Q: How does this 91-residue minibinder sit on its target, mycothiol acetyltransferase from Microbacteriaceae?

Starting design: MKKKLKYDGKEYTFTGAEVEYNGSEPFSIFFLDDDDQEEDISLKLIGLANGINMLVIYDKKTGKATREFYDKDMNKIDINLIQAIVIEIKQ

Target: MSDLDDRLVVVAVVDGKIVAAAKTHHQSAPEGGAPEGYYLGGLAVHPSHRREGIGLALTRARVEWVWARADAVHYFTDEDNVASLQMHAAFGFEEIARLSTILGAQANREHLVLFRATRPENQRGVVAHHVRPRGPADAEQSRS

Folding the sequences together gives this model.
Amino acid sequence: MSDLDDRLVVVAVVDGKIVAAAKTHHQSAPEGGAPEGYYLGGLAVHPSHRREGIGLALTRARVEWVWARADAVHYFTDEDNVASLQMHAAFGFEEIARLSTILGAQANREHLVLFRATRPENQRGVVAHHVRPRGPADAEQSRS
Amino acid sequence: MKKKLKYDGKEYTFTGAEVEYNGSEPFSIFFLDDDDQEEDISLKLIGLANGINMLVIYDKKTGKATREFYDKDMNKIDINLIQAIVIEIKQ
């Protein structure tokens, strides 16, 4: 299980109302085929606001938060979850494993698919060297 | 399911309008009952891992948010390790 520190919760507000939330978590050690590191996990958008780009916005915020502190971000989902796969495609996620169980989650069918997105080499400016994650005063994360 | 908590001297009731469980940790969004709505703030209760709940308080006048944390019995707890970010989506 992930630590309660070193994670982020992001909420989206439309017209003064909180309509969506997402989170990250940090896996402090490898577990089975799941590497240590930051994971996207948990994304919920109120049904009346779906397909308005909110999921993408929350995912971008979480990816950017992770890349400010680590070289890579992970997520996993069921192999037939087309909506999740399509939404994450813009961030350069590459499949690195297929497993029946990842971090305590069970596949609905045969596999969960585990993805990783590495921070782009020249991503916009002043990061001239590796940015190492800082302590919990600053940041946290999660799953598929 | 209903959850109750006290914020700023008033008791609020949240009804479970949950989205489906996502991934390795429980993740739930609870909506404030219609009778408890406020004109100047927006309240949302988010169920996190291990029975920890996060209350997000969005002040509509200032555009700023704060957060408070509650245990599984809805007693306020002092956790300052979880970061929260608010993103305003403009229409």

A: The binder's last strand pairs with a target strand, with Q83, I85, I87 and I89 making backbone hydrogen bonds along target R7 to V13. Binder M54, V56 and Y58 cover neighbouring hydrophobic side chains, and a loop sets F27 against target A21, K23, G42 and L43. All structures and binding changes here are computed, not measured.

Q: Binder I85 touches target L8. Would swapping the starting template for the I85L mutant improve our hit?

A: No, it's predicted to be a lateral change. Leucine keeps the backbone bonds but trades L8 for target G135 and P136 as the binder shifts. The preserved strand pairing may be what matters.

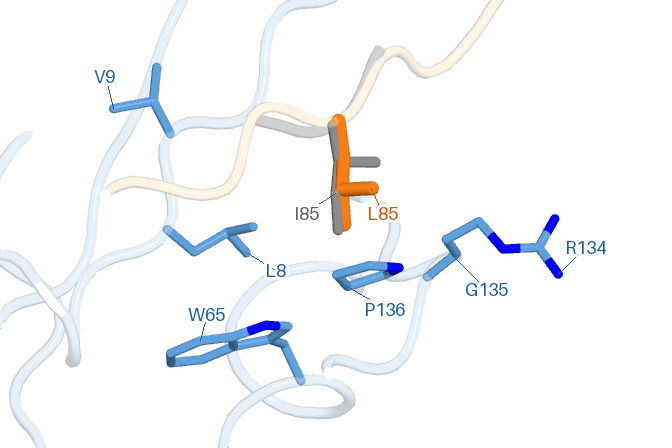
I85L near target L8, G135 and P136, with the old side chain gray, the new one orange and target residues blue. In every panel, a dashed line is a polar contact in that particular model; only those that persist from model to model count as bonds in the text.

Q: Binder I82, in a loop, lies against target L4 and R7. Would I82Y disrupt binding?

A: No, it greatly enhances predicted binding, and this mutant becomes the template. Tyrosine meets target R7 and V9, its broad ring perhaps covering that strand better. New hydrogen bonds from binder A65 and T66 to target R132 and R134 may also contribute.

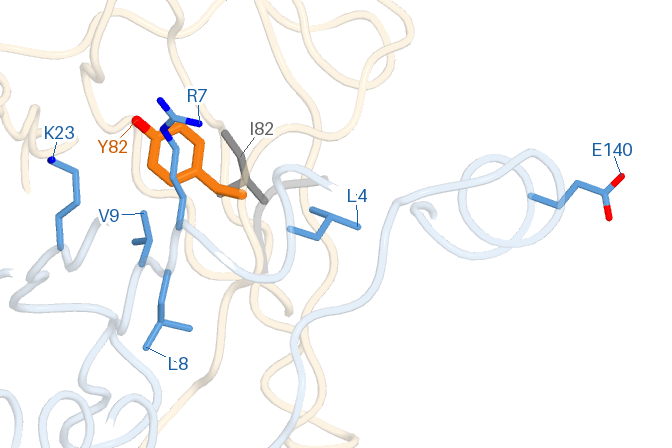
I82Y with target L4, R7, V9 and K23.

Q: On the pairing strand, binder V86 touches target V11, V13 and V131 and bonds to the backbone of H129. Can I order V86E without worrying about losing binding?

A: No, binding is expected to drop. The binder shifts, losing those H129 and V131 contacts, and glutamate only grazes V11 and V13. A charge probably sits poorly beside these valines.

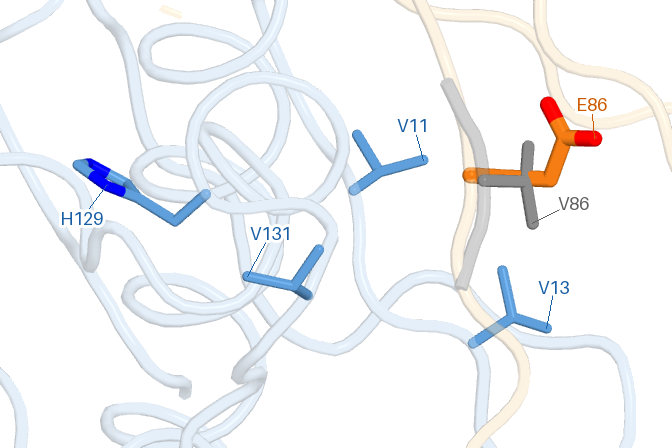
V86E with target V11, V13, H129 and V131.

Q: I29V+V86A changes that same valine and binder I29, a strand residue touching target A21 and A44. Does it make a weaker binder?

A: No, a stronger one by prediction, and both changes join the template. V29 retains A44, while A86 only brushes target V11 and V13. The binder resettles, bringing its S42 to target I18 and its N80 to target D3. Smaller side chains may permit a better fit, though neither change can be credited alone.

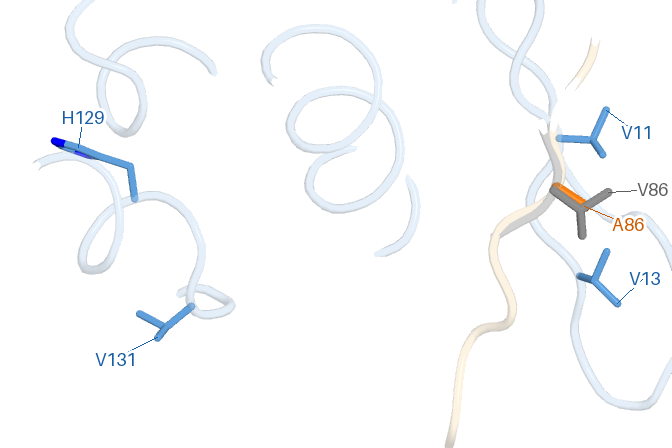
V86A with target V11, V13, H129 and V131.

Q: Binder loop residue D34 has no stable target partner, while I87 nestles among target V10, A12, A57, L58 and A61. What happens to binding in D34Y+I87V?

A: Predicted binding stays put, as does the template. Y34 finds no partner either, and V87 keeps its backbone bonds but loses the hydrophobic packing. Gains elsewhere, including a salt bridge from binder E18 to target R50, may compensate.

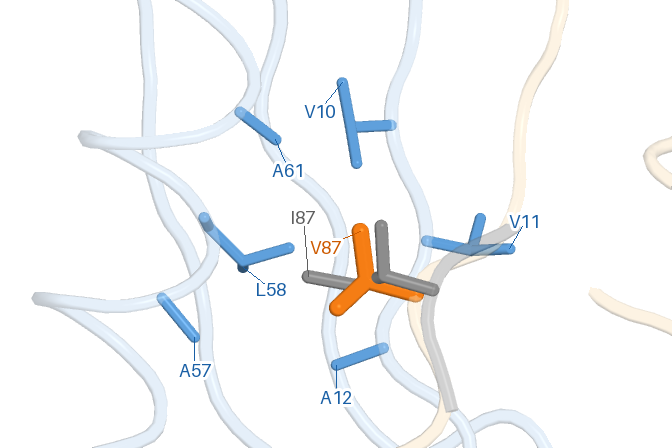
I87V with target V10, A12, A57, L58 and A61.

Q: I only have budget for mutants that improve binding. Binder A86 skims target V11 and V13, and I89 contacts target A12, V14 and I54. Does A86L+I89M qualify?

A: It doesn't; computed binding goes down. L86 presses against V11 and V13, M89 gives up A12 for target V13 and A57, and the binder moves. Extra bulk or a more flexible side chain could spoil the fit, but the effects aren't separated.

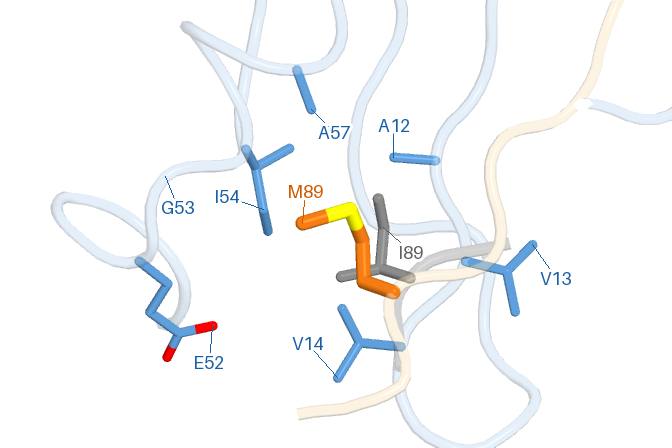
I89M with target A12, V13, V14, I54 and A57.

Q: Binder R67, on a strand, forms a salt bridge with target D3. Would replacing the template with R67D improve our hit?

A: No, it's a predicted setback. Aspartate has no lasting target contact, and binder N80 also lets go of D3. Placing a negative charge near another plausibly causes repulsion.

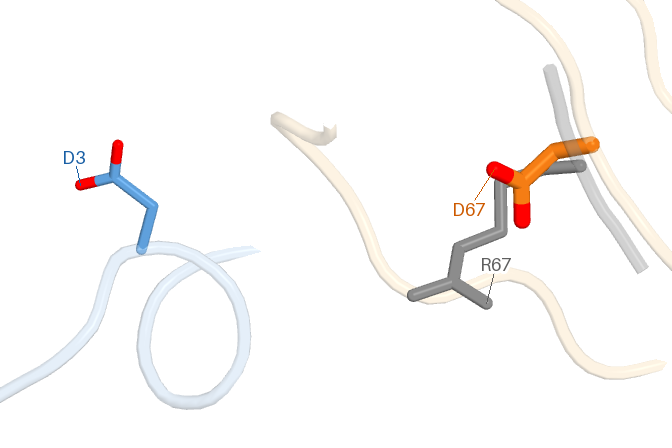
R67D with target D3.

Q: Would R67K, at that same bridge to target D3, disrupt binding?

A: No, modelled binding looks undisturbed. Lysine keeps the charge without keeping the bridge, and binder N80 again leaves D3. Those contacts therefore seem dispensable, which supports repulsion as the trouble with aspartate.

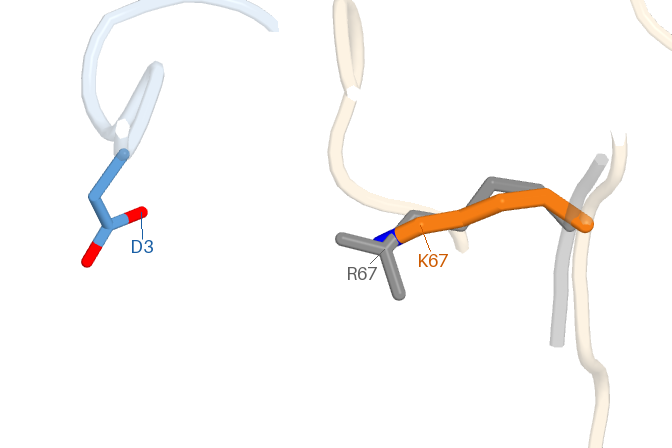
R67K with target D3.

Q: Binder F27 rests on target A21, A22, K23, G42 and L43, and E88 on the pairing strand grazes target V13. Can I order F27A+E88R without risking binding?

A: No, predicted binding drops sharply, and the binder cannot be placed reliably. Removing the ring from its patch is a plausible cause, but the charge reversal at 88 could also contribute.

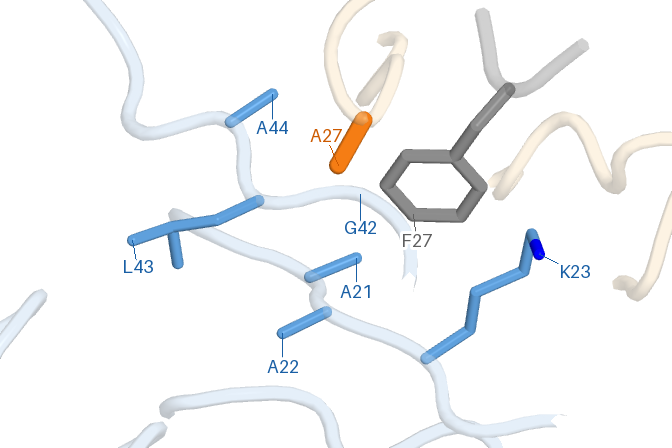
F27A laid onto the template's pose, with target A21, A22, K23, G42 and L43.

Q: F27N+I87M changes that ring and the binder isoleucine lying between target V10 and the helix bearing L58. Does it weaken binding?

A: Yes, it's predicted to be far weaker. The binder shifts and N27 holds no steady contact. M87 keeps its backbone bonds, but its side chain meets only target A61. Small, polar asparagine probably cannot replace the ring, although methionine may share the blame.

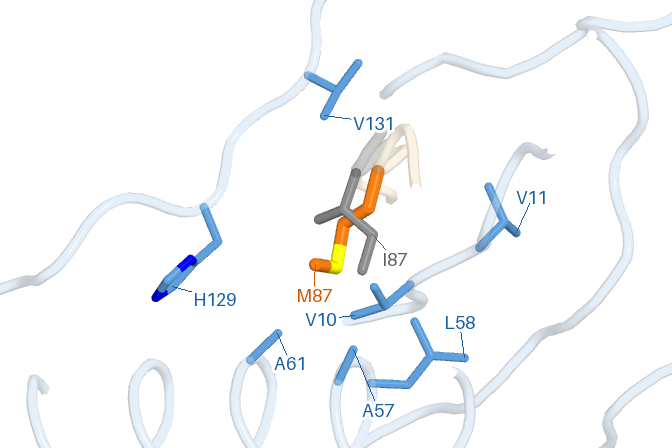
I87M with target V10, A57, L58 and A61.

Q: Binder strand residue S42 touches target K17 and I18, hydrogen bonding to the latter's backbone. What happens in S42D?

A: Binding is expected to stay put. Aspartate keeps the hydrogen bond and adds a salt bridge to K17. The cost of drawing charges out of water may cancel that attraction.

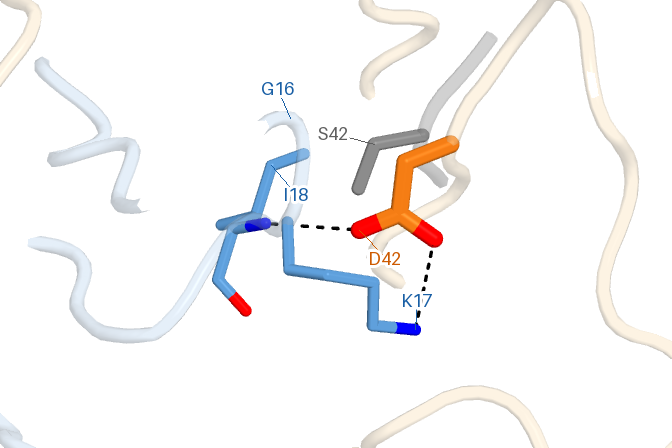
S42D with target G16, K17 and I18.

Q: Back to binder R67 and its bridge to target D3. Does R67Q qualify for my improvements-only budget?

A: It doesn't; predicted binding is flat. Glutamine makes no persistent target contact. The position apparently accepts neutral or positive side chains more readily than a negative one.

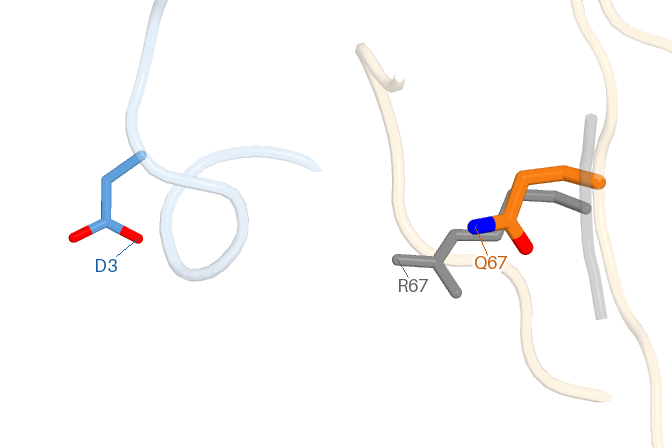
R67Q with target D3.

Q: Binder I89 sits among target A12, V14 and I54. Would moving to I89F improve our hit?

A: No, the prediction is a setback. The ring keeps A12 and I54 and reaches target A57 but loses V14, while binder I87 loses A12 and A57. Phenylalanine may crowd its neighbour in the groove between strand and helix.

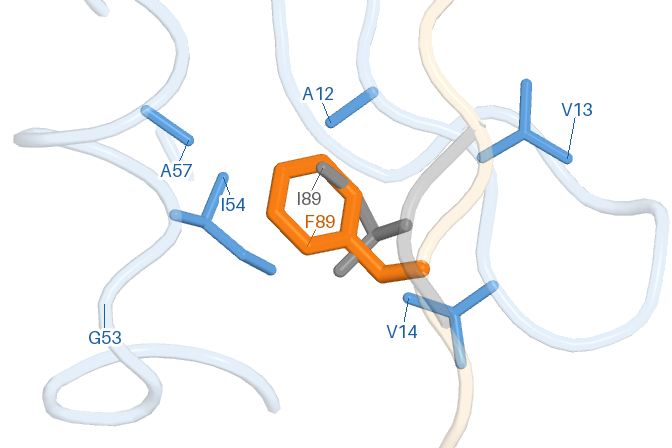
I89F with target A12, V14, I54 and A57.

Q: Binder loop residue Y21 makes glancing contact with target F76. Would Y21V disrupt binding?

A: No, computed binding looks undisturbed. Valine has no regular partner, and binder S24 loses its hydrogen bond to target H25. Both interactions seem peripheral.

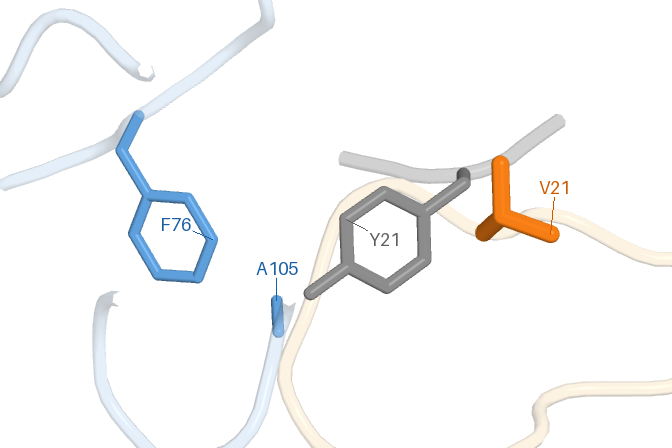
Y21V with target F76 and A105.

Q: Binder L81, also in a loop, just reaches target L4 and R7. Can I safely order L81D?

A: Yes, binding is predicted to hold steady. Aspartate forms a salt bridge with R7, perhaps offset by lost hydrogen bonds to target H25 and D3.

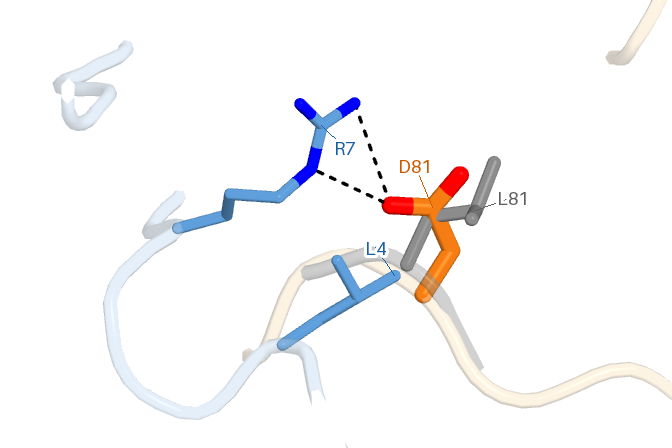
L81D with target L4 and R7.

Q: Binder strand residue L48 lightly contacts target K23, as A86 does target V11 and V13. Does L48Q+A86R make a weaker binder?

A: Yes, much weaker in the prediction, with no trustworthy arrangement from which to read contacts. A long, charged arginine beside the valines may be unwelcome, as glutamate appears to be, but L48Q's share is unknown.

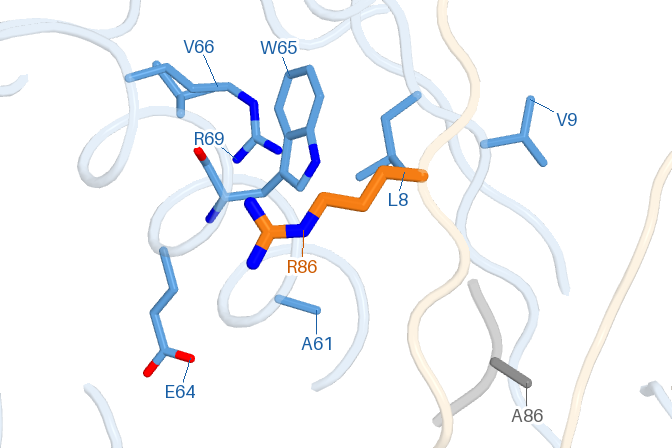
A86R laid onto the template's pose, with target L8, V9, E64 and W65.

Q: Binder F27 covers target A21 to K23, G42 and L43. What happens to binding in F27M?

A: It likely stays put, according to the prediction. Methionine loses A21 and A22 but still reaches K23, G42 and L43, suggesting that a sizeable hydrophobic side chain can serve without being aromatic.

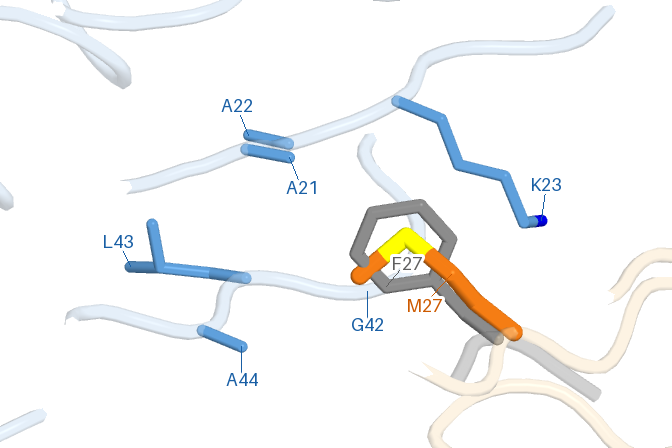
F27M with target A21, A22, K23, G42 and L43.

Q: Binder loop residue N80 hydrogen bonds to target D3 and the backbone of S2. Does N80D earn a place in my budget?

A: It doesn't; modelled binding is flat. Aspartate gives up those bonds and leans on target L4, while binder E18 gains a salt bridge to target R50. This end of the target seems to accommodate several arrangements.

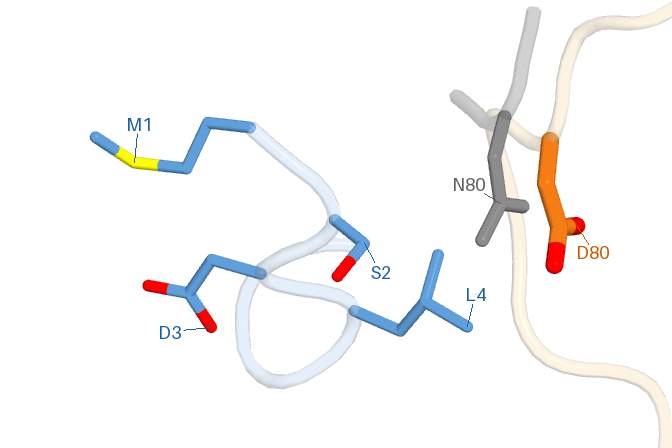
N80D with target M1, S2, D3 and L4.

Q: Which design ranks best overall?

A: The template carrying I29V+I82Y+V86A, with a confidently modelled interface and far better predicted binding than the start.

Its sequence: MKKKLKYDGKEYTFTGAEVEYNGSEPFSVFFLDDDDQEEDISLKLIGLANGINMLVIYDKKTGKATREFYDKDMNKIDINLYQAIAIEIKQ

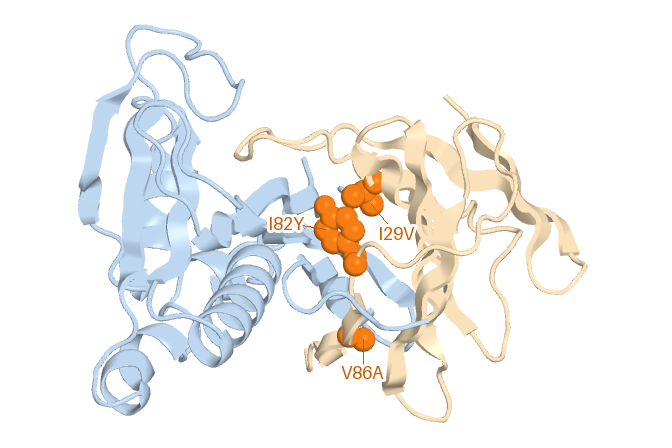
The whole complex, with the target pale blue, the binder pale orange and the side chains of I29V+I82Y+V86A as orange spheres.

Q: What does this target want from a binder?

A: The predictions favor backbone pairing from binder positions 83, 85, 87 and 89 to target R7 through V13, preceded by tyrosine at 82, the clearest individual gain. Isoleucine suits 89 better than phenylalanine, while leucine at 85 and valine at 87 appear tolerated. They also favor alanine at 86 together with valine at 29, and a large hydrophobic residue, phenylalanine or methionine, at 27.

Extra salt bridges from 42 or 81 bring no predicted benefit. The predictions argue against negative charge at 67 or 86 and, more tentatively because those changes come in pairs, against bulk at 86 and small or polar side chains at 27.